# Antibody Fv variants against a bacterial DUF1330 protein

The target was a bacterial DUF1330 domain-containing protein.

Target sequence: MTAYAILQADITDLDRYESYKPLAAASVAEYGGSYLLRGGDVVSLEGSPPRSRTVILEFESMDAAKRWYESASYSEARPIRQSASEGSLYLVEA

Starting Fv, numbered sequentially along each chain: VH: QVQLVQSGAEVKKPGASVKVSCKASGYTFTDYFAHWVRQAPGQGLEWMGRIYYKNGHTKYAPRLQDRVTMTRDTSTSTVYMELSSLRSEDTAVYYCARADDYAEFSFEYWGQGTTVTVSS VL: DVVMTQSPLSLPVTLGQPASISCKSSQSVQDSTGDIYLNWFQQRPGQSPRRLIYEGSKRDSGVPDRFSGSGSGTDFTLKISRVEAEDVGVYYCMQTKQAPLTFGQGTRLEIK

Structure prediction before any mutation:
């Protein structure tokens, strides 16, 4: 089953976040993932306004997405993102 | 400097398959993405997909995903693109492209192109 | 898919005069951090494509400074300040923000 990784974040340190992005992109590709949405304009329709940046990744399976998140490559990138932004990252199965 | 050398021209009948090779020379770096792009006669460029050379993971354009397979051979520093169930509209020049770095979608170096002709 | 639309599709230019090529995307190819995922390629007659501009405005190594890229969001421009004979060819924009990667239709530049 296709799996999606959804990141919703507000960036608090743009320079540090920029150093995260190439590391994250390389790790995503290593595990067969792809960017479906990479920080496009957000329009709030209902409820509390969402965080300002949304990223959606597609993986071939939930297992692939979990392996990506736990990988050595993403583990290098993860603390940079966490120190440079606030938000959530979660997986959804199609 | 990376030089990308592709296999020679191919003539195929509809329904056949073609496998085009792209060999990197003068460079042994393995953390790169190789892309395939095709160009029908007198037309523009179409991205077909890419392979991560290090581990062989692929991503294909949705229009082609049922018919395209990309592989690599680490012993010869070669990537391959195979297109099956060929149709006349698959007649095109097929290019490989890559970068000299970890960037997934970088098209710094291009092969010379491989003409594939599909005719009855 | 992100649709990339170039204009004009045919661009006759007098030698030594400027040229300008527009590329518009159906959705932003700039992300919320300001990064731009837009490239320009030149394809001379009978040759493979060659990257000219990456990240919207950065010239690739060996590309003459008469080539410049500008724009943001959905609207991008490639400019040649002074067209030379070797600039004849087809120019393509391409977005790399998301798969599938997509090219514009191409702009054929000719010396009139």
């Amino acid at each position: 089953m296709t799996a999606y990784a959804i990141l919703q974040a507000d960036i608090t340190d743009l320079d540090r976040y920029e150093s995260y992005k190439p590391l994250a992109a390389a790790s995503v590709a290593e595990y067969g993932g792809s960017y479906l949405l990479r920080g496009g304009d957000v329009v709030s329709l209902e409820g509390s306004p969402p965080r300002s940046r949304t990223v959606i990744l597609e993986f071939e399976s939930m297992d692939a997405a979990k392996r990506w998140y736990e990988s050595a490559s993403y583990s290098e990138a993860r603390p940079i993102r966490q120190s440079a932004s606030e938000g959530s990252l979660y997986l959804v199965e199609a | 400097q990376v030089q990308l050398v592709q296999s020679g021209a191919e003539v195929k009948k509809p329904g056949a398959s073609v496998k085009v090779s792209c060999k990197a020379s003068g460079y042994t770096f393995t953390d790169y993405f190789a892309h395939w792009v095709r160009q029908a006669p007198g037309q523009g460029l179409e991205w077909m997909g890419r392979i991560y050379y290090k581990n062989g993971h692929t991503k294909y354009a949705p229009r082609l995903q049922d018919r395209v397979t990309m592989t690599r051979d680490t012993s010869t520093s070669t990537v391959y693109m195979e297109l099956s169930s060929l149709r006349s509209e698959d007649t095109a020049v097929y290019y490989c492209a890559r970068a000299d770095d970890y960037a997934e979608f970088s098209f710094e170096y291009w092969g010379q192109g491989t003409t594939v002709t599909v005719s009855s | 898919d992100v649709v990339m639309t170039q204009s004009p599709l045919s661009l006759p230019v007098t030698l030594g005069q400027p040229a300008s090529i527009s590329c518009k995307s159906s959705q932003s190819v700039q992300d919320s951090t300001g990064d731009i995922y837009l490239n320009w390629f030149q394809q001379r007659p009978g040759q493979s494509p060659r990257r000219l501009i990456y990240e919207g405005s950065k010239r690739d190594s060996g590309v003459p400074d008469r080539f410049s890229g500008s724009g943001s969001g959905t609207d991008f421009t490639l400019k040649i300040s002074r067209v030379e004979a070797e600039d004849v060819g087809v120019y393509y924009c391409m977005q790399t923000k998301q798969a599938p990667l997509t090219f514009g239709q191409g702009t054929r530049l000719e010396i009139k």

All structures and effects on binding were predicted by computation, and none was measured.

## CDR-H2 and the light-chain loops

The first variant was heavy H57V, in CDR-H2. The starting Fv could not be placed reliably on the target, so the histidine's contacts were unknown. Next to the starting design, the H57V variant was predicted to bind better, and it became the baseline. The valine only grazed target A29, E30 and G32, where a helix gives way to a loop. A compact side chain may have fitted there more easily, though such faint contacts explained little.

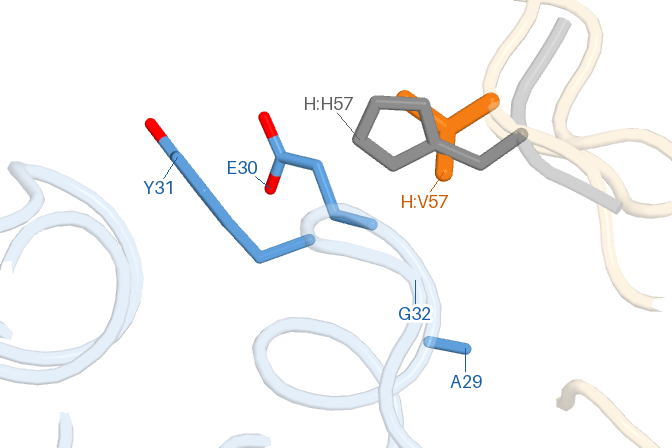
Heavy H57V near target A29, E30 and G32, with the old side chain in gray, the new one in orange and target residues in blue. The close-ups each come from a single predicted structure, whose polar contacts are dashed; the discussion ignores those that don't recur across predictions.

Light T33S changed a CDR-L1 threonine that lay against target L14, Y17, K21 and R53 and hydrogen-bonded to E18 and K21. If tested, T33S would be expected to fall far behind the baseline, so it was dropped. The model no longer settled on a binding mode. Serine keeps the hydroxyl but lacks the methyl group, which probably filled space among these residues and helped orient the hydrogen bonds.

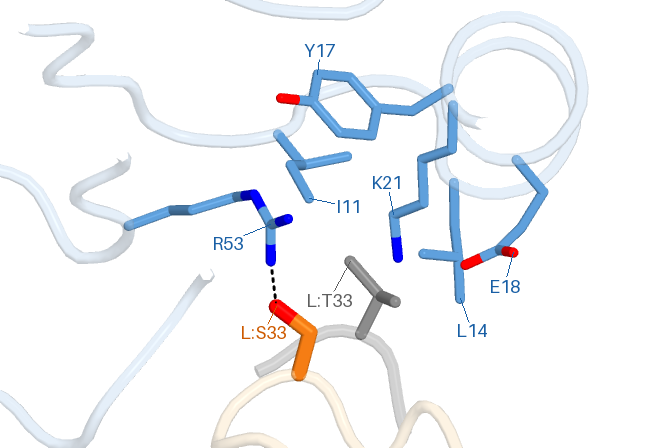
Light T33S among target L14, Y17, E18, K21 and R53.

Light Q98I replaced a CDR-L3 glutamine that brushed target Y35 and L36. Its predicted effect on binding was strongly positive, and it joined the baseline. The isoleucine sat against target Y35. A branched hydrocarbon likely made a better partner for this aromatic strand residue than a flexible, polar amide.

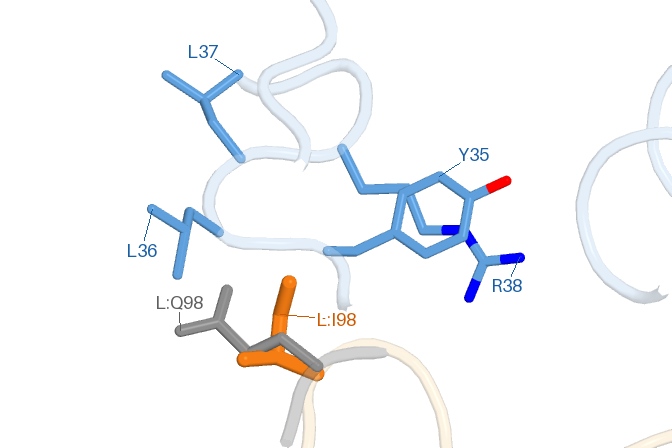
Light Q98I beside target Y35, L36, L37 and R38.

Scored light S32Y, in CDR-L1. The serine had rested on target G39, sharing a backbone-to-backbone hydrogen bond with it, and had also hydrogen-bonded to target R53. Verdict: a large predicted loss, and the serine stayed. No dependable complex emerged for the variant. With the backbones so close, there was probably no room for a tyrosine ring.

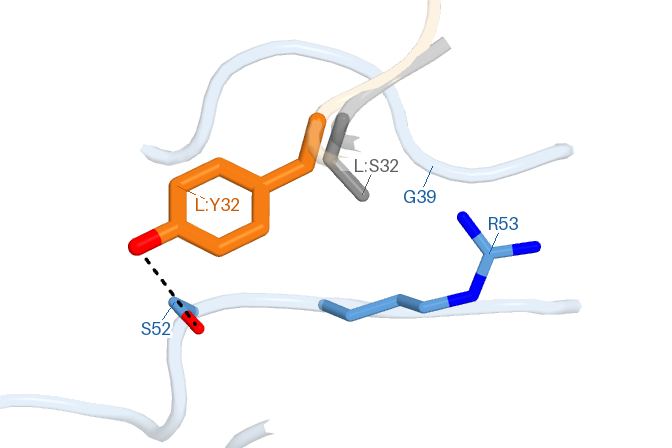
Light S32Y near target G39, S52 and R53.

Light T33I/Y37L altered two CDR-L1 residues. Light T33 had been nestled among target L14, Y17, K21 and R53, hydrogen-bonding to E18 and K21, while light Y37 had hydrogen-bonded to target K21 and leaned on R38. Next to the baseline, this variant was predicted to bind far worse and was set aside. Its placement on the target was uncertain. Both mutations removed hydroxyls that had engaged target K21, a plausible cost, but their shares could not be separated.

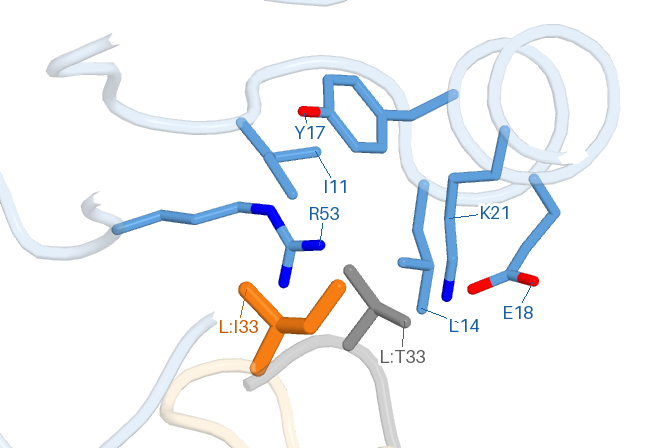
Light T33I among target L14, Y17, E18, K21 and R53.

Light T33D put a carboxylate where the threonine had hydrogen-bonded to target E18 and K21. In a test, T33D would be expected to trail the baseline by a wide margin, and it was not kept. There was no trustworthy pose to inspect. Losing the threonine's shape and bringing negative charge toward target E18 were both possible causes.

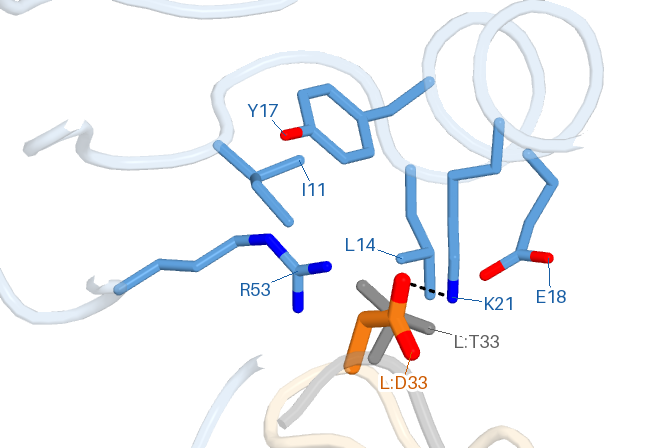
Light T33D with target L14, Y17, E18, K21 and R53.

Light A99E lengthened a CDR-L3 residue that had made no consistent contact with the target. The computed effect on binding was positive, and A99E was carried forward. The glutamate just reached target G33 and S34. Elsewhere, heavy F33 came against target E30, heavy R50 hydrogen-bonded to the backbone of target G33, and heavy E104 met target A25. The benefit may therefore have come from a small shift in how the Fv sat.

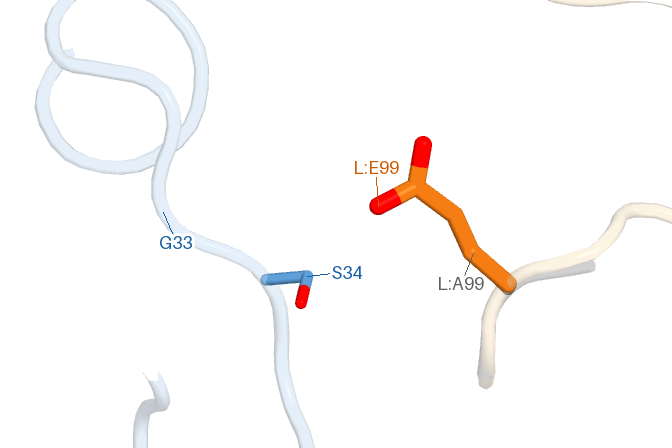
Light A99E next to target G33 and S34.

## The target's helical surface and R38

Scored heavy Y52T, at a CDR-H2 tyrosine that lay against target E30. Verdict: a predicted loss, leaving the baseline unchanged. The threonine still contacted target E30, so the contacts alone did not explain the result. A broad ring may have covered this part of the helix more fully than a short side chain could.

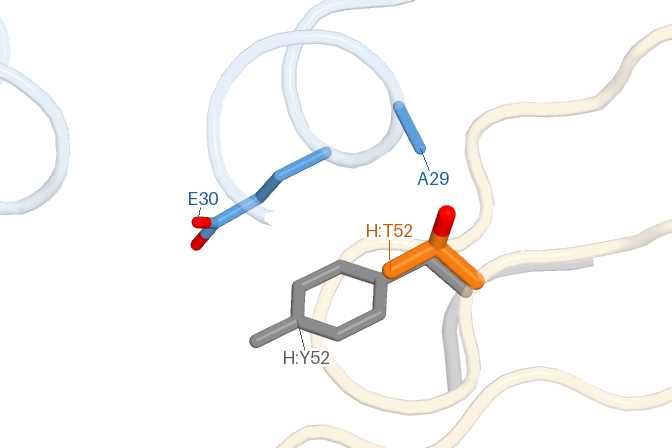
Heavy Y52T beside target A29 and E30.

Heavy Y52N/light D35E changed both chains. Heavy Y52 had rested on target E30, and light D35, in CDR-L1, had formed a salt bridge with target K21 while lying near the like-charged E18. Compared with the baseline, the variant was predicted to bind far worse and was dropped. Light E35 kept both charge interactions, but heavy N52 hardly reached target E30. Heavy F33 also lost target E30, and heavy E104 lost its salt bridge to target R38. The contacts suggested a loosened heavy chain, although a cost from the longer light-chain acid could not be excluded.

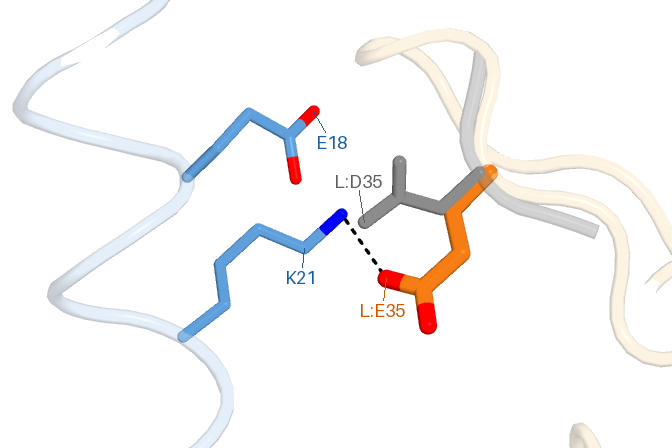
Light D35E with target E18 and K21.

Heavy Y102I replaced a CDR-H3 tyrosine that covered target L23 and A26. The predicted effect on binding was about neutral, and the tyrosine was retained. The isoleucine kept only target A26, and heavy E104 lost target A25 and its salt bridge to R38. Meanwhile heavy A103 met target P22, and light K97 hydrogen-bonded to the backbone of target R38. These gains and losses appeared to cancel.

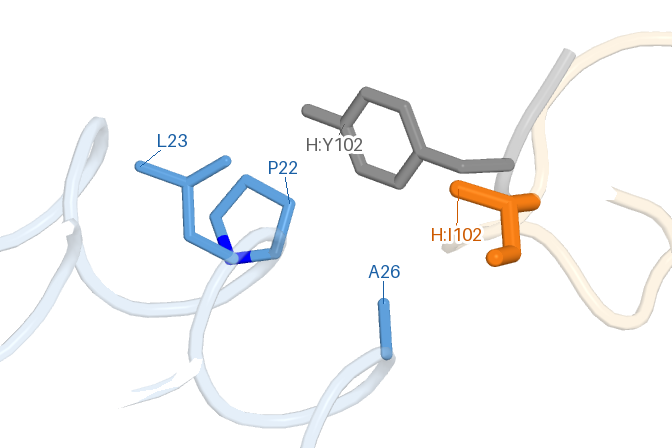
Heavy Y102I near target P22, L23 and A26.

Light Y37H exchanged the CDR-L1 tyrosine lying against target R38 for a smaller, more polar ring. If tested, Y37H would be expected to finish far behind the baseline, so it was not adopted. The histidine only skimmed target R38, though light K97 gained a hydrogen bond to that residue's backbone. Arginine often lies along aromatic faces, and tyrosine probably offered the better surface.

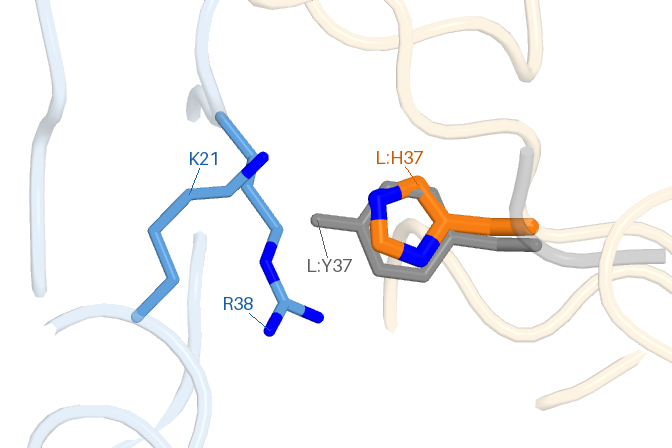
Light Y37H beside target K21 and R38.

Scored light T33D again, now on the baseline containing light A99E. The threonine had still touched target L14, Y17, K21 and R53 and hydrogen-bonded to E18 and K21. Verdict: another large predicted loss, and the threonine stayed. This time the complex could be interpreted. The aspartate contacted target I11, L14 and K21 and formed salt bridges with K21 and R53, but sat close to the negative E18. Light S32 lost its hydrogen bond to target R53 and gained one to the backbone of G39. The salt bridges apparently could not repay the repulsion and the cost of stripping water from a carboxylate.

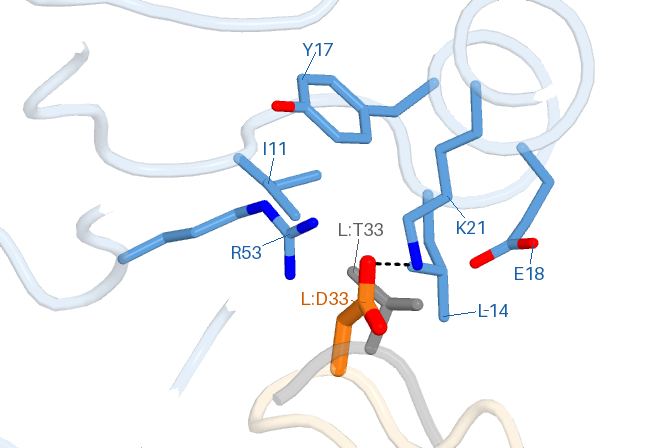
Light T33D among target I11, L14, E18, K21 and R53.

## Around target A29 and the R38–G39 segment

Heavy R50W replaced a CDR-H2 arginine that touched target A29 and hydrogen-bonded to the backbones of target A29 and G33. Next to the baseline, R50W was predicted to bind worse and was discarded. The tryptophan stayed against target A29 but made neither hydrogen bond. Heavy K59 gained packing and a hydrogen bond at the backbone of target G32, and heavy A103 reached target P22. However, heavy F33 lost target E30, and heavy E104 lost target A25 and R38. Arginine's flexible reach and hydrogen-bond donors likely suited this exposed backbone better than a rigid indole.

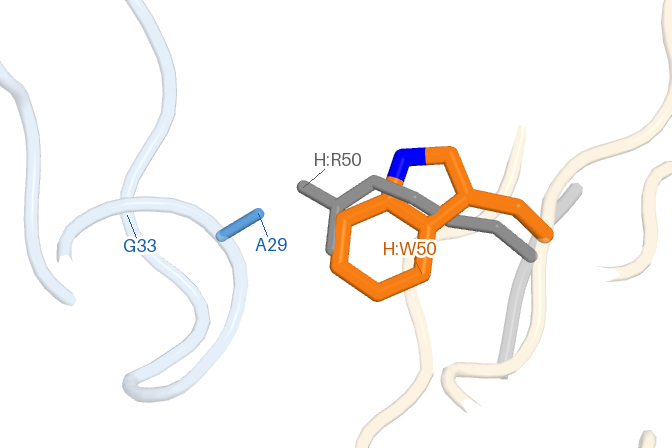
Heavy R50W near target A29 and G33.

Heavy F33V/E104P combined mutations in CDR-H1 and CDR-H3. Heavy F33 had contacted target A29 and E30, while heavy E104 had contacted target A25 and A29 and formed a salt bridge with R38. If tested, the pair would be expected to come out ahead, and it became the new baseline. The valine only brushed target A29, and the proline settled against target A25 and A26. Heavy Y52 gained target A29, light I98 gained target L36, and light E99 hydrogen-bonded to target S34, while heavy R50 lost its bond to the target A29 backbone. Proline may have stiffened the loop against the alanines, and valine may have made room for its neighbors, but neither mutation was examined alone.

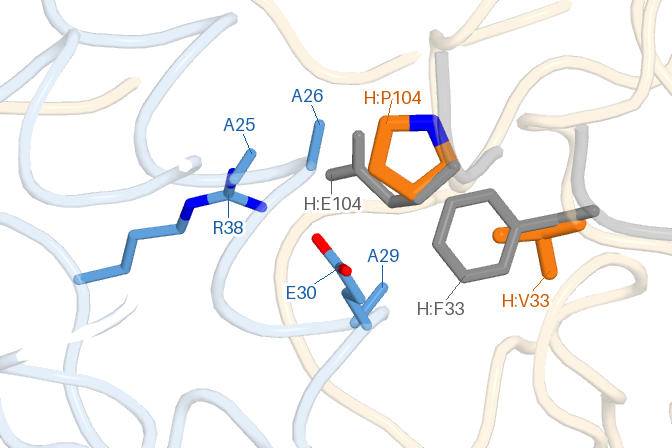
Heavy F33V/E104P with target A25, A26, A29, E30 and R38.

Light Y37D placed an acid where the tyrosine had leaned on target R38. Its modelled effect on binding was negative, and it was not kept. The aspartate formed a salt bridge with target R38, but light D31 lost target G39, and light I98 lost target Y35 and L36. As with histidine, the result suggested that the tyrosine's broad surface mattered, here more than a complementary charge.

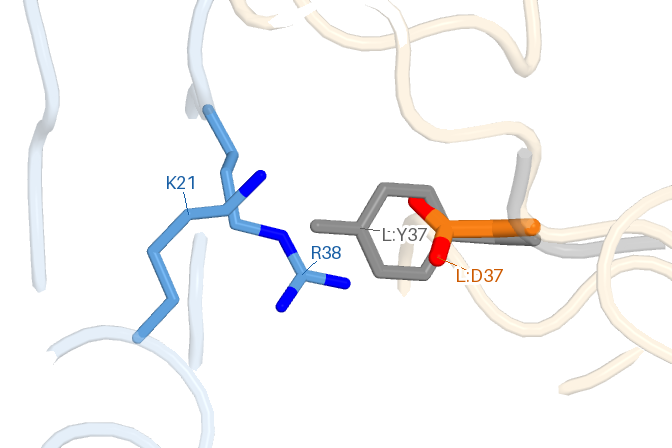
Light Y37D beside target K21 and R38.

Scored heavy Y52F, which removed the hydroxyl from a ring contacting target A29 and E30. Verdict: predicted to be about neutral, so the baseline stood. The phenylalanine kept target E30 but not A29. Set beside the threonine result, this suggested that the ring mattered more than its hydroxyl.

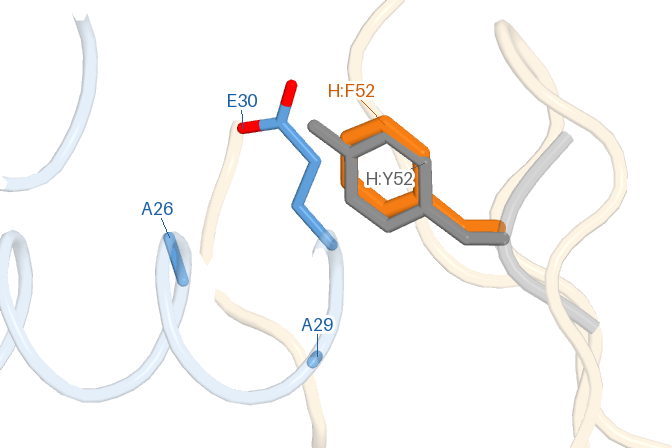
Heavy Y52F near target A26, A29 and E30.

Light S32N changed the serine that paired with the backbone of target G39 and hydrogen-bonded to R53. Next to the baseline, S32N was predicted to bind about equally well, and it was not carried forward. The asparagine preserved those contacts and added hydrogen bonds to the backbones of target G40 and S52. However, light T33 lost its packing against target Y17 and K21, and heavy Y52 lost target A29. A modest polar side chain seemed to fit, with its extra bonds offset by looser packing elsewhere.

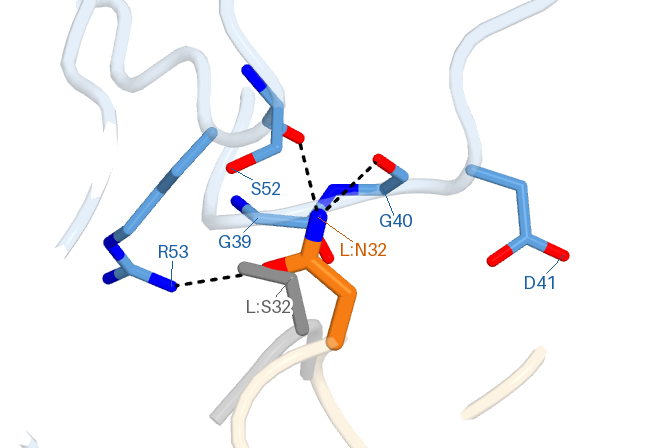
Light S32N among target G39, G40, S52 and R53.

## The whole interface

The best design carried heavy F33V/H57V/E104P and light Q98I/A99E. It was predicted to bind far better than the start, with a confidently modelled interface.

Final Fv: VH: QVQLVQSGAEVKKPGASVKVSCKASGYTFTDYVAHWVRQAPGQGLEWMGRIYYKNGVTKYAPRLQDRVTMTRDTSTSTVYMELSSLRSEDTAVYYCARADDYAPFSFEYWGQGTTVTVSS VL: DVVMTQSPLSLPVTLGQPASISCKSSQSVQDSTGDIYLNWFQQRPGQSPRRLIYEGSKRDSGVPDRFSGSGSGTDFTLKISRVEAEDVGVYYCMQTKIEPLTFGQGTRLEIK

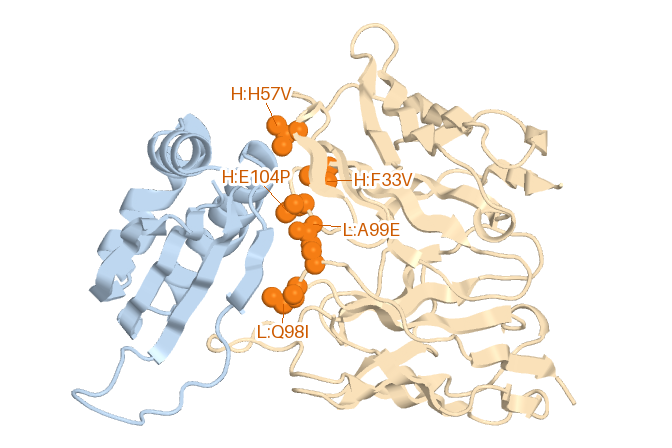
The final complex, with the target in pale blue, the Fv in pale orange and the side chains that differ from the start as orange spheres.

The predictions favored a closely fitted CDR-L1 around target K21, R38, G39 and R53. That meant threonine at light 33, a small polar residue such as serine or asparagine at light 32, and tyrosine at light 37. Light D31 and D35 supplied salt bridges to target K21, with D31 also reaching target R53. In CDR-L3, the predictions favored a hydrophobic isoleucine at light 98 against target Y35 and L36, and glutamate at light 99 near target S34.

Along the target helix and the loop after it, they favored arginine at heavy 50 for backbone hydrogen bonding, an aromatic ring at heavy 52, a compact valine at heavy 57, and heavy V33 and P104 as a pair. Heavy 102 accepted either tyrosine or isoleucine against target A26.

The predictions argued against a bulky ring at light 32 or heavy 50, smaller replacements for the rings at light 37 and heavy 52, and even the conservative change to serine at light 33. They also disfavored aspartate at light 33 or 37, where new salt bridges did not make up for the fit of the original side chains.